Side-chain replacements in a minibinder against a Bacillota heme-degrading domain-containing protein

The target is a heme-degrading domain-containing protein from Bacillota.

Target sequence: MENYYNYFVNKGNHPNKLDILKEEHKYIFEYFNLQTAALIMDKIIDEAKYYNRPFAARIVYNNKIIRQCFVNSYNEESIKWLGRKERVCLETKHSSYFIFLDNIDTHNYNQMIFDEEYGLCGGSFPIFIKGVPAGAITVTGLRPHEDHQVIVKALEKLF

Starting binder sequence: MMITARYERRDGRAVLVVDIDGEEYVVDLATLEILAEPESPDYSPAIINRAIRIAASGFDPDVLR

Predicted complex (target, then binder):
Amino acid sequence: MENYYNYFVNKGNHPNKLDILKEEHKYIFEYFNLQTAALIMDKIIDEAKYYNRPFAARIVYNNKIIRQCFVNSYNEESIKWLGRKERVCLETKHSSYFIFLDNIDTHNYNQMIFDEEYGLCGGSFPIFIKGVPAGAITVTGLRPHEDHQVIVKALEKLF
Amino acid sequence: MMITARYERRDGRAVLVVDIDGEEYVVDLATLEILAEPESPDYSPAIINRAIRIAASGFDPDVLR
Repeated sequence: MENYYNYFVNKGNHPNKLDILKEEHKYIFEYFNLQTAALIMDKIIDEAKYYNRPFAARIVYNNKIIRQCFVNSYNEESIKWLGRKERVCLETKHSSYFIFLDNIDTHNYNQMIFDEEYGLCGGSFPIFIKGVPAGAITVTGLRPHEDHQVIVKALEKLF
Repeated sequence: MMITARYERRDGRAVLVVDIDGEEYVVDLATLEILAEPESPDYSPAIINRAIRIAASGFDPDVLR
């Protein structure tokens, strides 16, 4: 049976990891508060609803969940995957999509693939405030590249 | 079904505000007791309580103390 990481690698059509890194450098906040989180979540919901699929999202700030959303996905599996992707993002300080892509050629994160506490696929994006890491924005339920893109599109409308 | 959850302070009390398809529930974060609810909810109590439990998952009851 193919593991989830190899399954997503084999789905093809992956962007250049350096383009993902550019997104991470572009979307750095000057300030971040609960209203910022509310606005981000509203825009994520707006972007994600066009996929017409169940999804969930959450925002962590200073190691606390401050906002969480479930659309046709109020179940334990969604909670699990939010946490798994988020942990990659919080520990590496990169989007989980960047780490997924980077691991394809470097294999530096293979240990994460076999650890149920990690989800090495797209859908979590770091929050940096004045260049300092402060949290993560996570989406699950779509395809991993779509989960990532929803976050980037939401951020694009704020920046 | 769309469920959202956020921290708020209401009447000097730290609560979780849970919106279920546009219907707002105010919930004690530590106990998950419903403190305020719509007059005519669209969903059954069993569905509402499950939605609240899921929406509250991972929130820290001590974060607002």

All structures and binding changes described here are computational predictions, and none has been confirmed by measurement.

1. Phe59Ala with Val63Tyr is expected to weaken binding relative to the starting design, our first template. In that design, binder Phe59 lies against target Ile65, Ile66, Arg67 and Gln68, and binder Val63 touches target Lys64. The variant cannot be placed reliably on the target. Losing the broad ring is a plausible cause, but the bulky tyrosine may contribute too.

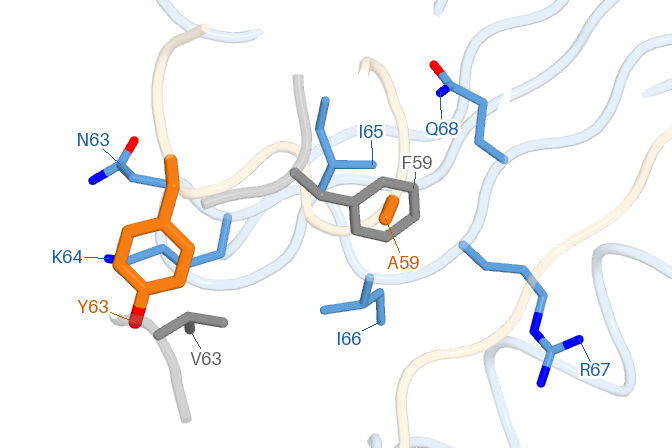
Phe59Ala and Val63Tyr, laid onto the earlier design's pose near target Lys64 to Gln68, with old side chains gray, new ones orange and target residues blue. Throughout, dashed lines are the polar contacts of just the one model drawn; the text counts only contacts that most of the models share.

2. Binding-wise, the Ile3Glu variant is predicted to be severely impaired. Binder Ile3, in the first strand, pairs its backbone with target Phe70 and rests its side chain on target Tyr74. With glutamate, no dependable binding mode emerges, probably because a charge is costly in this aromatic setting.

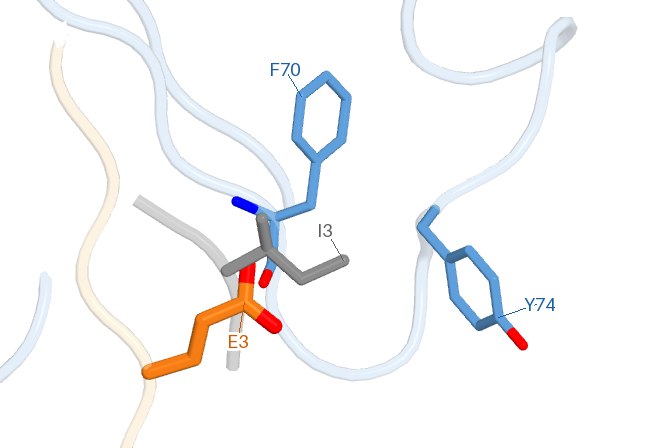
Ile3Glu, laid onto the earlier design's pose beside target Phe70 and Tyr74.

3. Met1Gln, placed in the template, unfavorably shifts predicted binding. The binder's first residue keeps its hydrogen bonds to target Asn72 and its packing on target Tyr74, and even adds a hydrogen bond to that tyrosine. However, binder Arg50 and Ser57 lose their packing on target Tyr74 and Ile79, respectively. An exposed hydrogen bond competes with water and may not repay the loss of a nonpolar side chain.

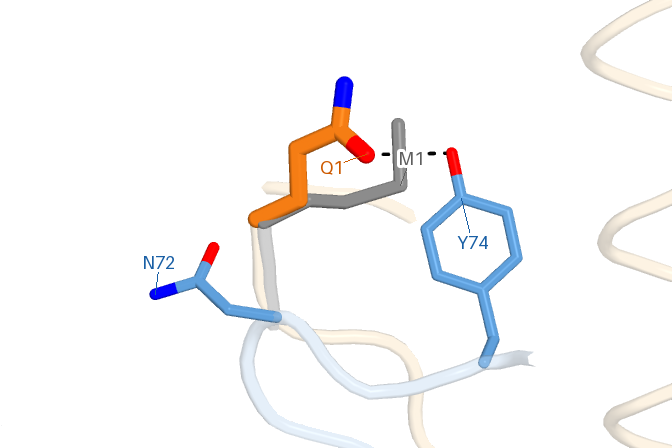
Met1Gln with target Asn72 and Tyr74.

4. The Met2Ile replacement enhances computed affinity for the target. Methionine at this binder strand position touches target Ile45 and Val71, while isoleucine here retains only Val71, so added contact is not the explanation. A β-branched residue may instead hold the strand in its pairing conformation. This variant becomes the template.

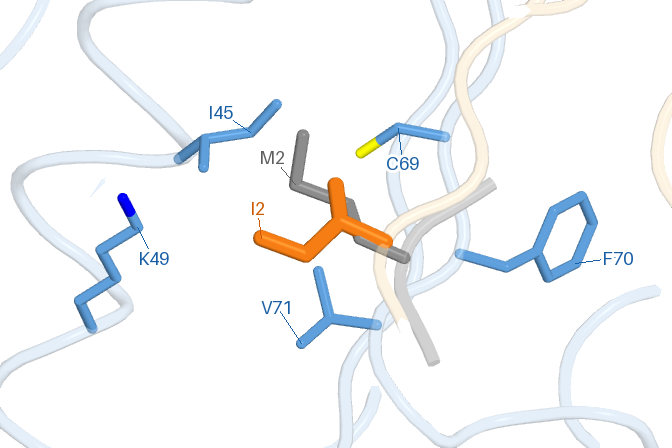
Met2Ile near target Ile45, Phe70 and Val71.

5. Asp62Leu is expected to weaken binding. Neither side chain at this binder loop position engages the target consistently, although binder Leu64 gains a contact with target Lys64. The contacts do not explain the loss; perhaps aspartate helps shape the loop or complements the nearby positive charge.

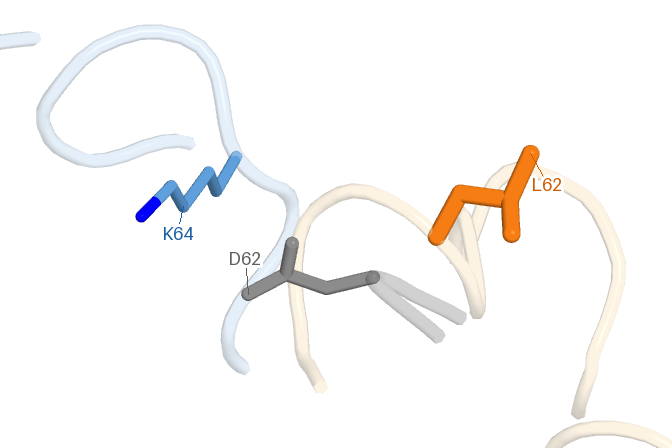
Asp62Leu near target Lys64.

6. In binding terms, the Ala5His variant is modelled as badly impaired. Binder Ala5 makes a backbone hydrogen bond with target Gln68, and with histidine the complex has no well-defined arrangement. I suspect there is too little room for a ring where the two strands meet.

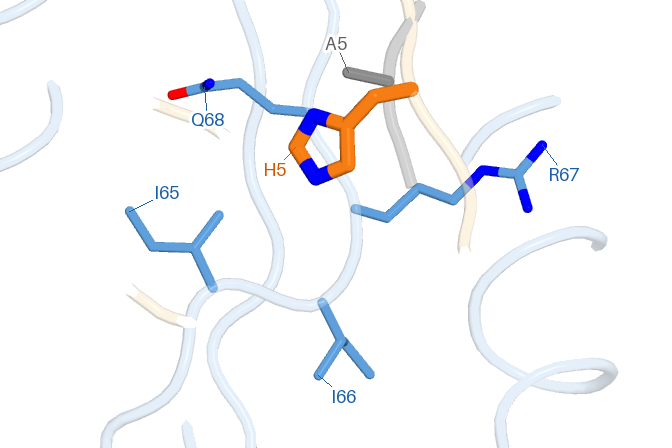
Ala5His beside target Ile65 to Gln68.

7. Arg50Trp leaves predicted binding about where it was. In the template, Arg50 on the binder's helix only grazes target Tyr74. Tryptophan settles against that ring, and the backbone of binder Met1 gains a hydrogen bond to it, yet neither brings a clear benefit. The template keeps arginine.

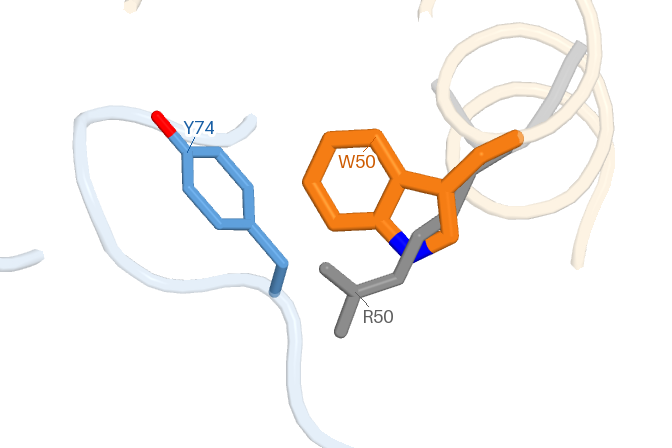
Arg50Trp with target Tyr74.

8. The Arg6Phe replacement raises computed affinity. Binder Arg6 lies against target Arg67, putting two positive charges together. Phenylalanine keeps the packing, removes the likely repulsion and offers a flat face that could support a cation–π interaction. Elsewhere, binder Ala55 gains contact with target Phe70, while binder Thr4 loses its packing on target Cys69. Phe6 joins Ile2 in the template.

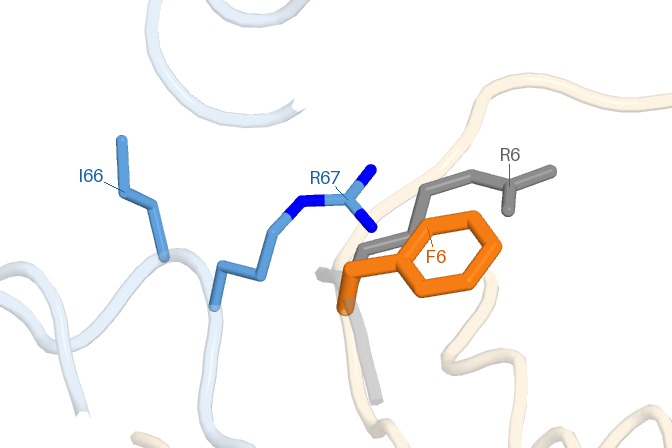
Arg6Phe beside target Ile66 and Arg67.

9. Phe6Leu is expected to weaken binding sharply. Leucine still touches target Arg67. The binder's Thr4–Cys69 contact with the target returns, its Ala55–Phe70 contact goes, and its Met1 backbone bonds to target Tyr74. Since leucine is also uncharged and hydrophobic, the advantage of phenylalanine seems to depend on the ring itself.

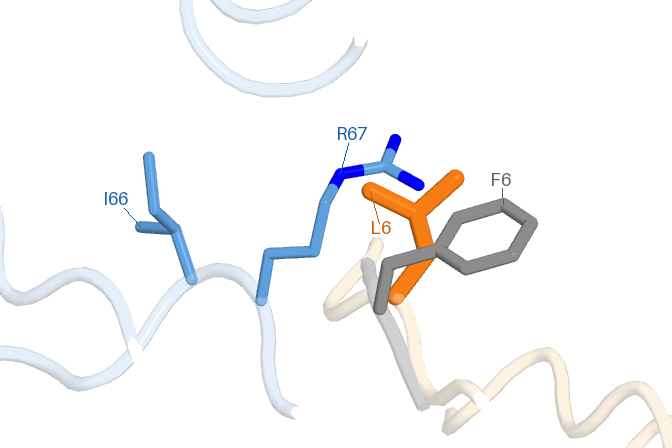
Phe6Leu beside target Ile66 and Arg67.

10. For binding, the Ala51Asn plus Phe59Met variant is predicted to be impaired. Ala51 on the binder's helix touches target Tyr74, whereas asparagine makes no lasting contact. Binder Met59 reaches target Ile65 and Ile66 but gives up Arg67 and Gln68. Binder Ile2 and Thr4 pick up target Ile45 and Cys69, and the Ala55 contact with target Phe70 disappears. Both replaced positions lose packing, so either could be responsible.

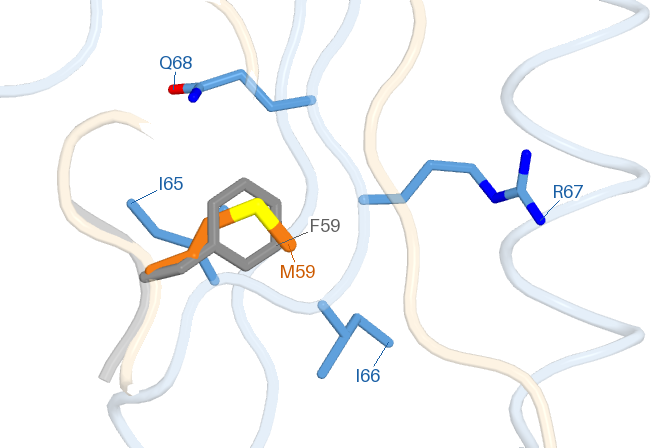
Phe59Met against target Ile65 to Gln68.

11. Val63Ile, introduced into the template, leaves computed binding essentially unchanged. Both side chains in this binder loop rest on target Lys64, and the extra carbon finds no new partner. Binder Ala55 loses target Phe70 here too, which suggests that this contact matters little by itself. Valine stays.

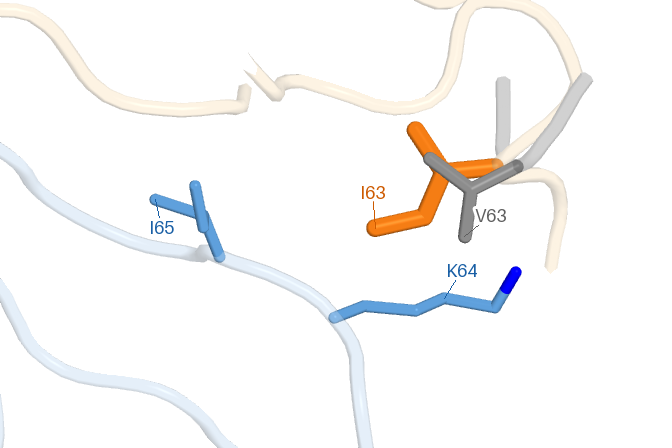
Val63Ile near target Lys64 and Ile65.

12. Together, Thr4Ala and Ala5Leu reduce predicted affinity. Binder position 4 only brushes the target strand before and after. Binder Leu5 keeps the backbone bond to target Gln68 and adds packing on Gln68 and Phe70, but the whole binder shifts. Its Met1 and Ile54 leave target Tyr74, and Ile54 also leaves Phe70. New contacts from binder Ile47 to target Tyr74, and from Ser57 and Phe59 to target Lys64, evidently do not compensate. Crowding at position 5 would fit the histidine result, although Thr4Ala may share the blame.

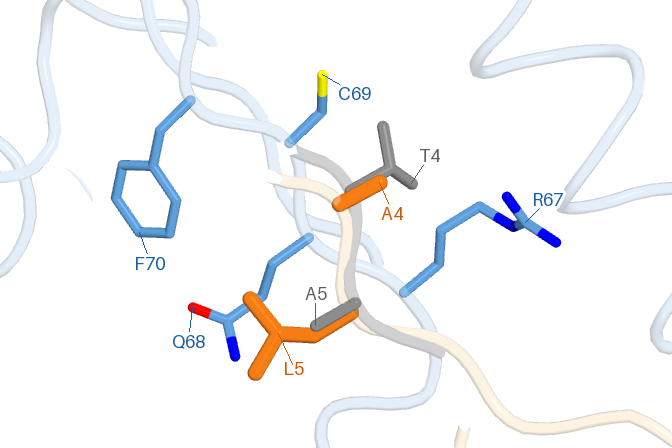
Thr4Ala and Ala5Leu along target Arg67 to Phe70.

13. Ala5Gln with Phe6Trp is expected to weaken binding greatly. Binder Gln5 keeps the backbone pairing and packs against target Gln68, and Trp6 still lies on target Arg67. Binder Ala51 gains a backbone hydrogen bond to target Tyr74, but Ala55 and Ser57 both lose theirs to Gln68, and Ala55 leaves Phe70. A larger residue 5 may disturb the bonding around Gln68, though tryptophan's effect cannot be separated out.

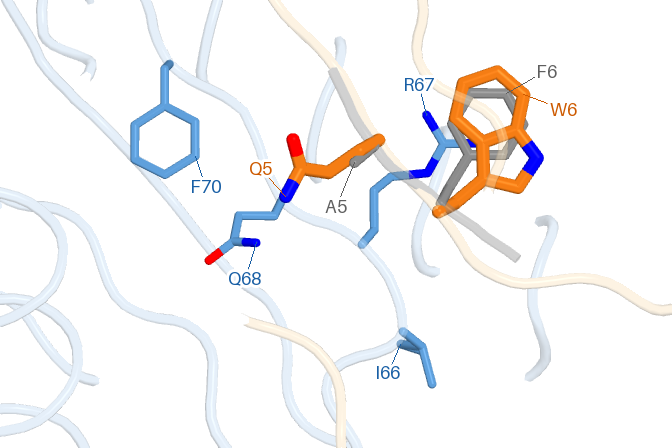
Ala5Gln and Phe6Trp near target Ile66, Arg67, Gln68 and Phe70.

14. Binding-wise, the Phe6Gln variant is modelled as impaired. Glutamine packs on target Arg67 and hydrogen-bonds to it, while binder Thr4 regains target Cys69 and Ala55 loses target Phe70. The polar contact apparently cannot stand in for the ring. Still, the penalty is smaller than with leucine, which again argues against simple hydrophobicity as the requirement.

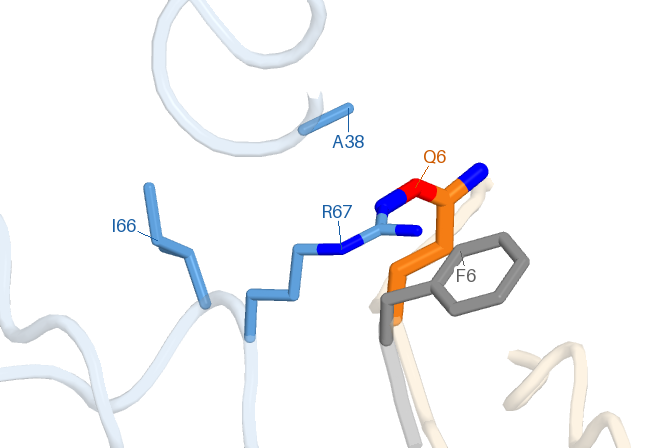
Phe6Gln near target Ala38, Ile66 and Arg67.

15. Phe59Leu, placed in the template, shifts predicted binding very unfavorably. Where the binder's phenylalanine spans target Ile65 through Gln68, leucine reaches only Ile65, and binder Ala55 again loses target Phe70. This single replacement isolates position 59 and suggests that the ring's breadth matters, consistent with the paired variants carrying alanine or methionine there.

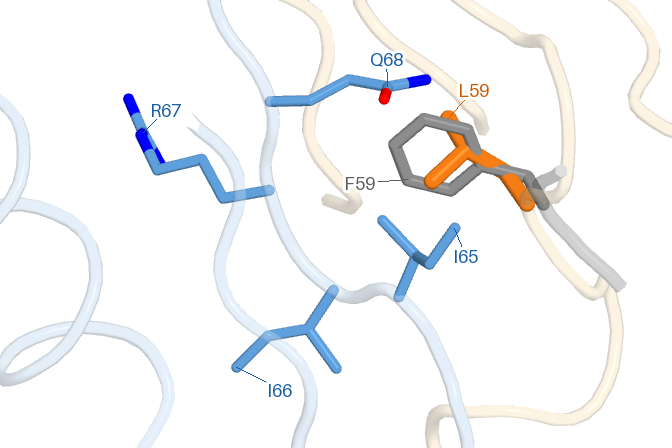
Phe59Leu against target Ile65 to Gln68.

16. The Thr4Val and Tyr7Pro replacements together enhance computed affinity. Binder Thr4 barely reaches target Arg67, Gln68 and Cys69, whereas the similarly shaped but nonpolar valine packs against Arg67. Binder Pro7 keeps tyrosine's contact with target Ile66 but loses the backbone hydrogen bond to it, as one might expect of a residue with no amide hydrogen. The backbone of binder Asp62 gains a hydrogen bond to target Lys64. Better packing or a stiffer strand could explain the gain, but neither replacement is tested alone. Both are carried forward.

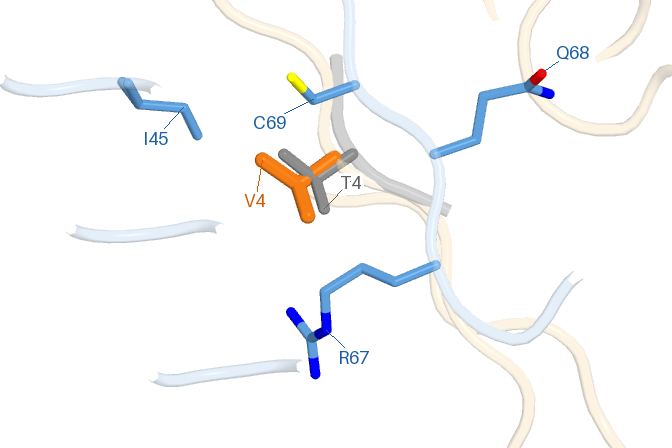
Thr4Val near target Ile45, Arg67, Gln68 and Cys69.

The best design thus carries Met2Ile, Thr4Val, Arg6Phe and Tyr7Pro. It is predicted to bind far better than the starting design, with a confidently modelled interface.

Final binder sequence: MIIVAFPERRDGRAVLVVDIDGEEYVVDLATLEILAEPESPDYSPAIINRAIRIAASGFDPDVLR

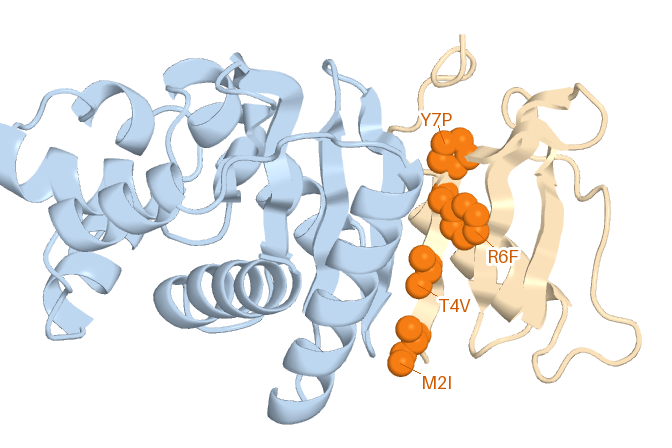
The whole final complex, with the target pale blue, the binder pale orange and the side chains that differ from the start as orange spheres.

The predictions favor a binder that pairs a strand with the target's own, through backbone bonds from binder residues 1, 3 and 5 to target Asn72, Phe70 and Gln68. Along that strand they prefer methionine at 1 and isoleucine at 3 against target Tyr74, isoleucine at 2 against target Ile45 and Val71, a small alanine at 5, and phenylalanine at 6 against target Arg67. Val4 and Pro7 are favored as a pair.

Beyond the strand, the models favor phenylalanine at binder position 59, covering target Ile65 to Gln68. The best design also keeps binder Ala51 and Ile54 on target Tyr74, and the backbone bonds from binder Ala55 and Ser57 to target Gln68. Modelled binding tolerates tryptophan at 50 and isoleucine at 63 without gaining from them.

The predictions argue against a negative charge at 3, bulk at 5, a positive charge facing target Arg67, and leucine in place of either phenylalanine or of Asp62. Glutamine at 1 or 6 is also disfavored, even though it adds a hydrogen bond in both places.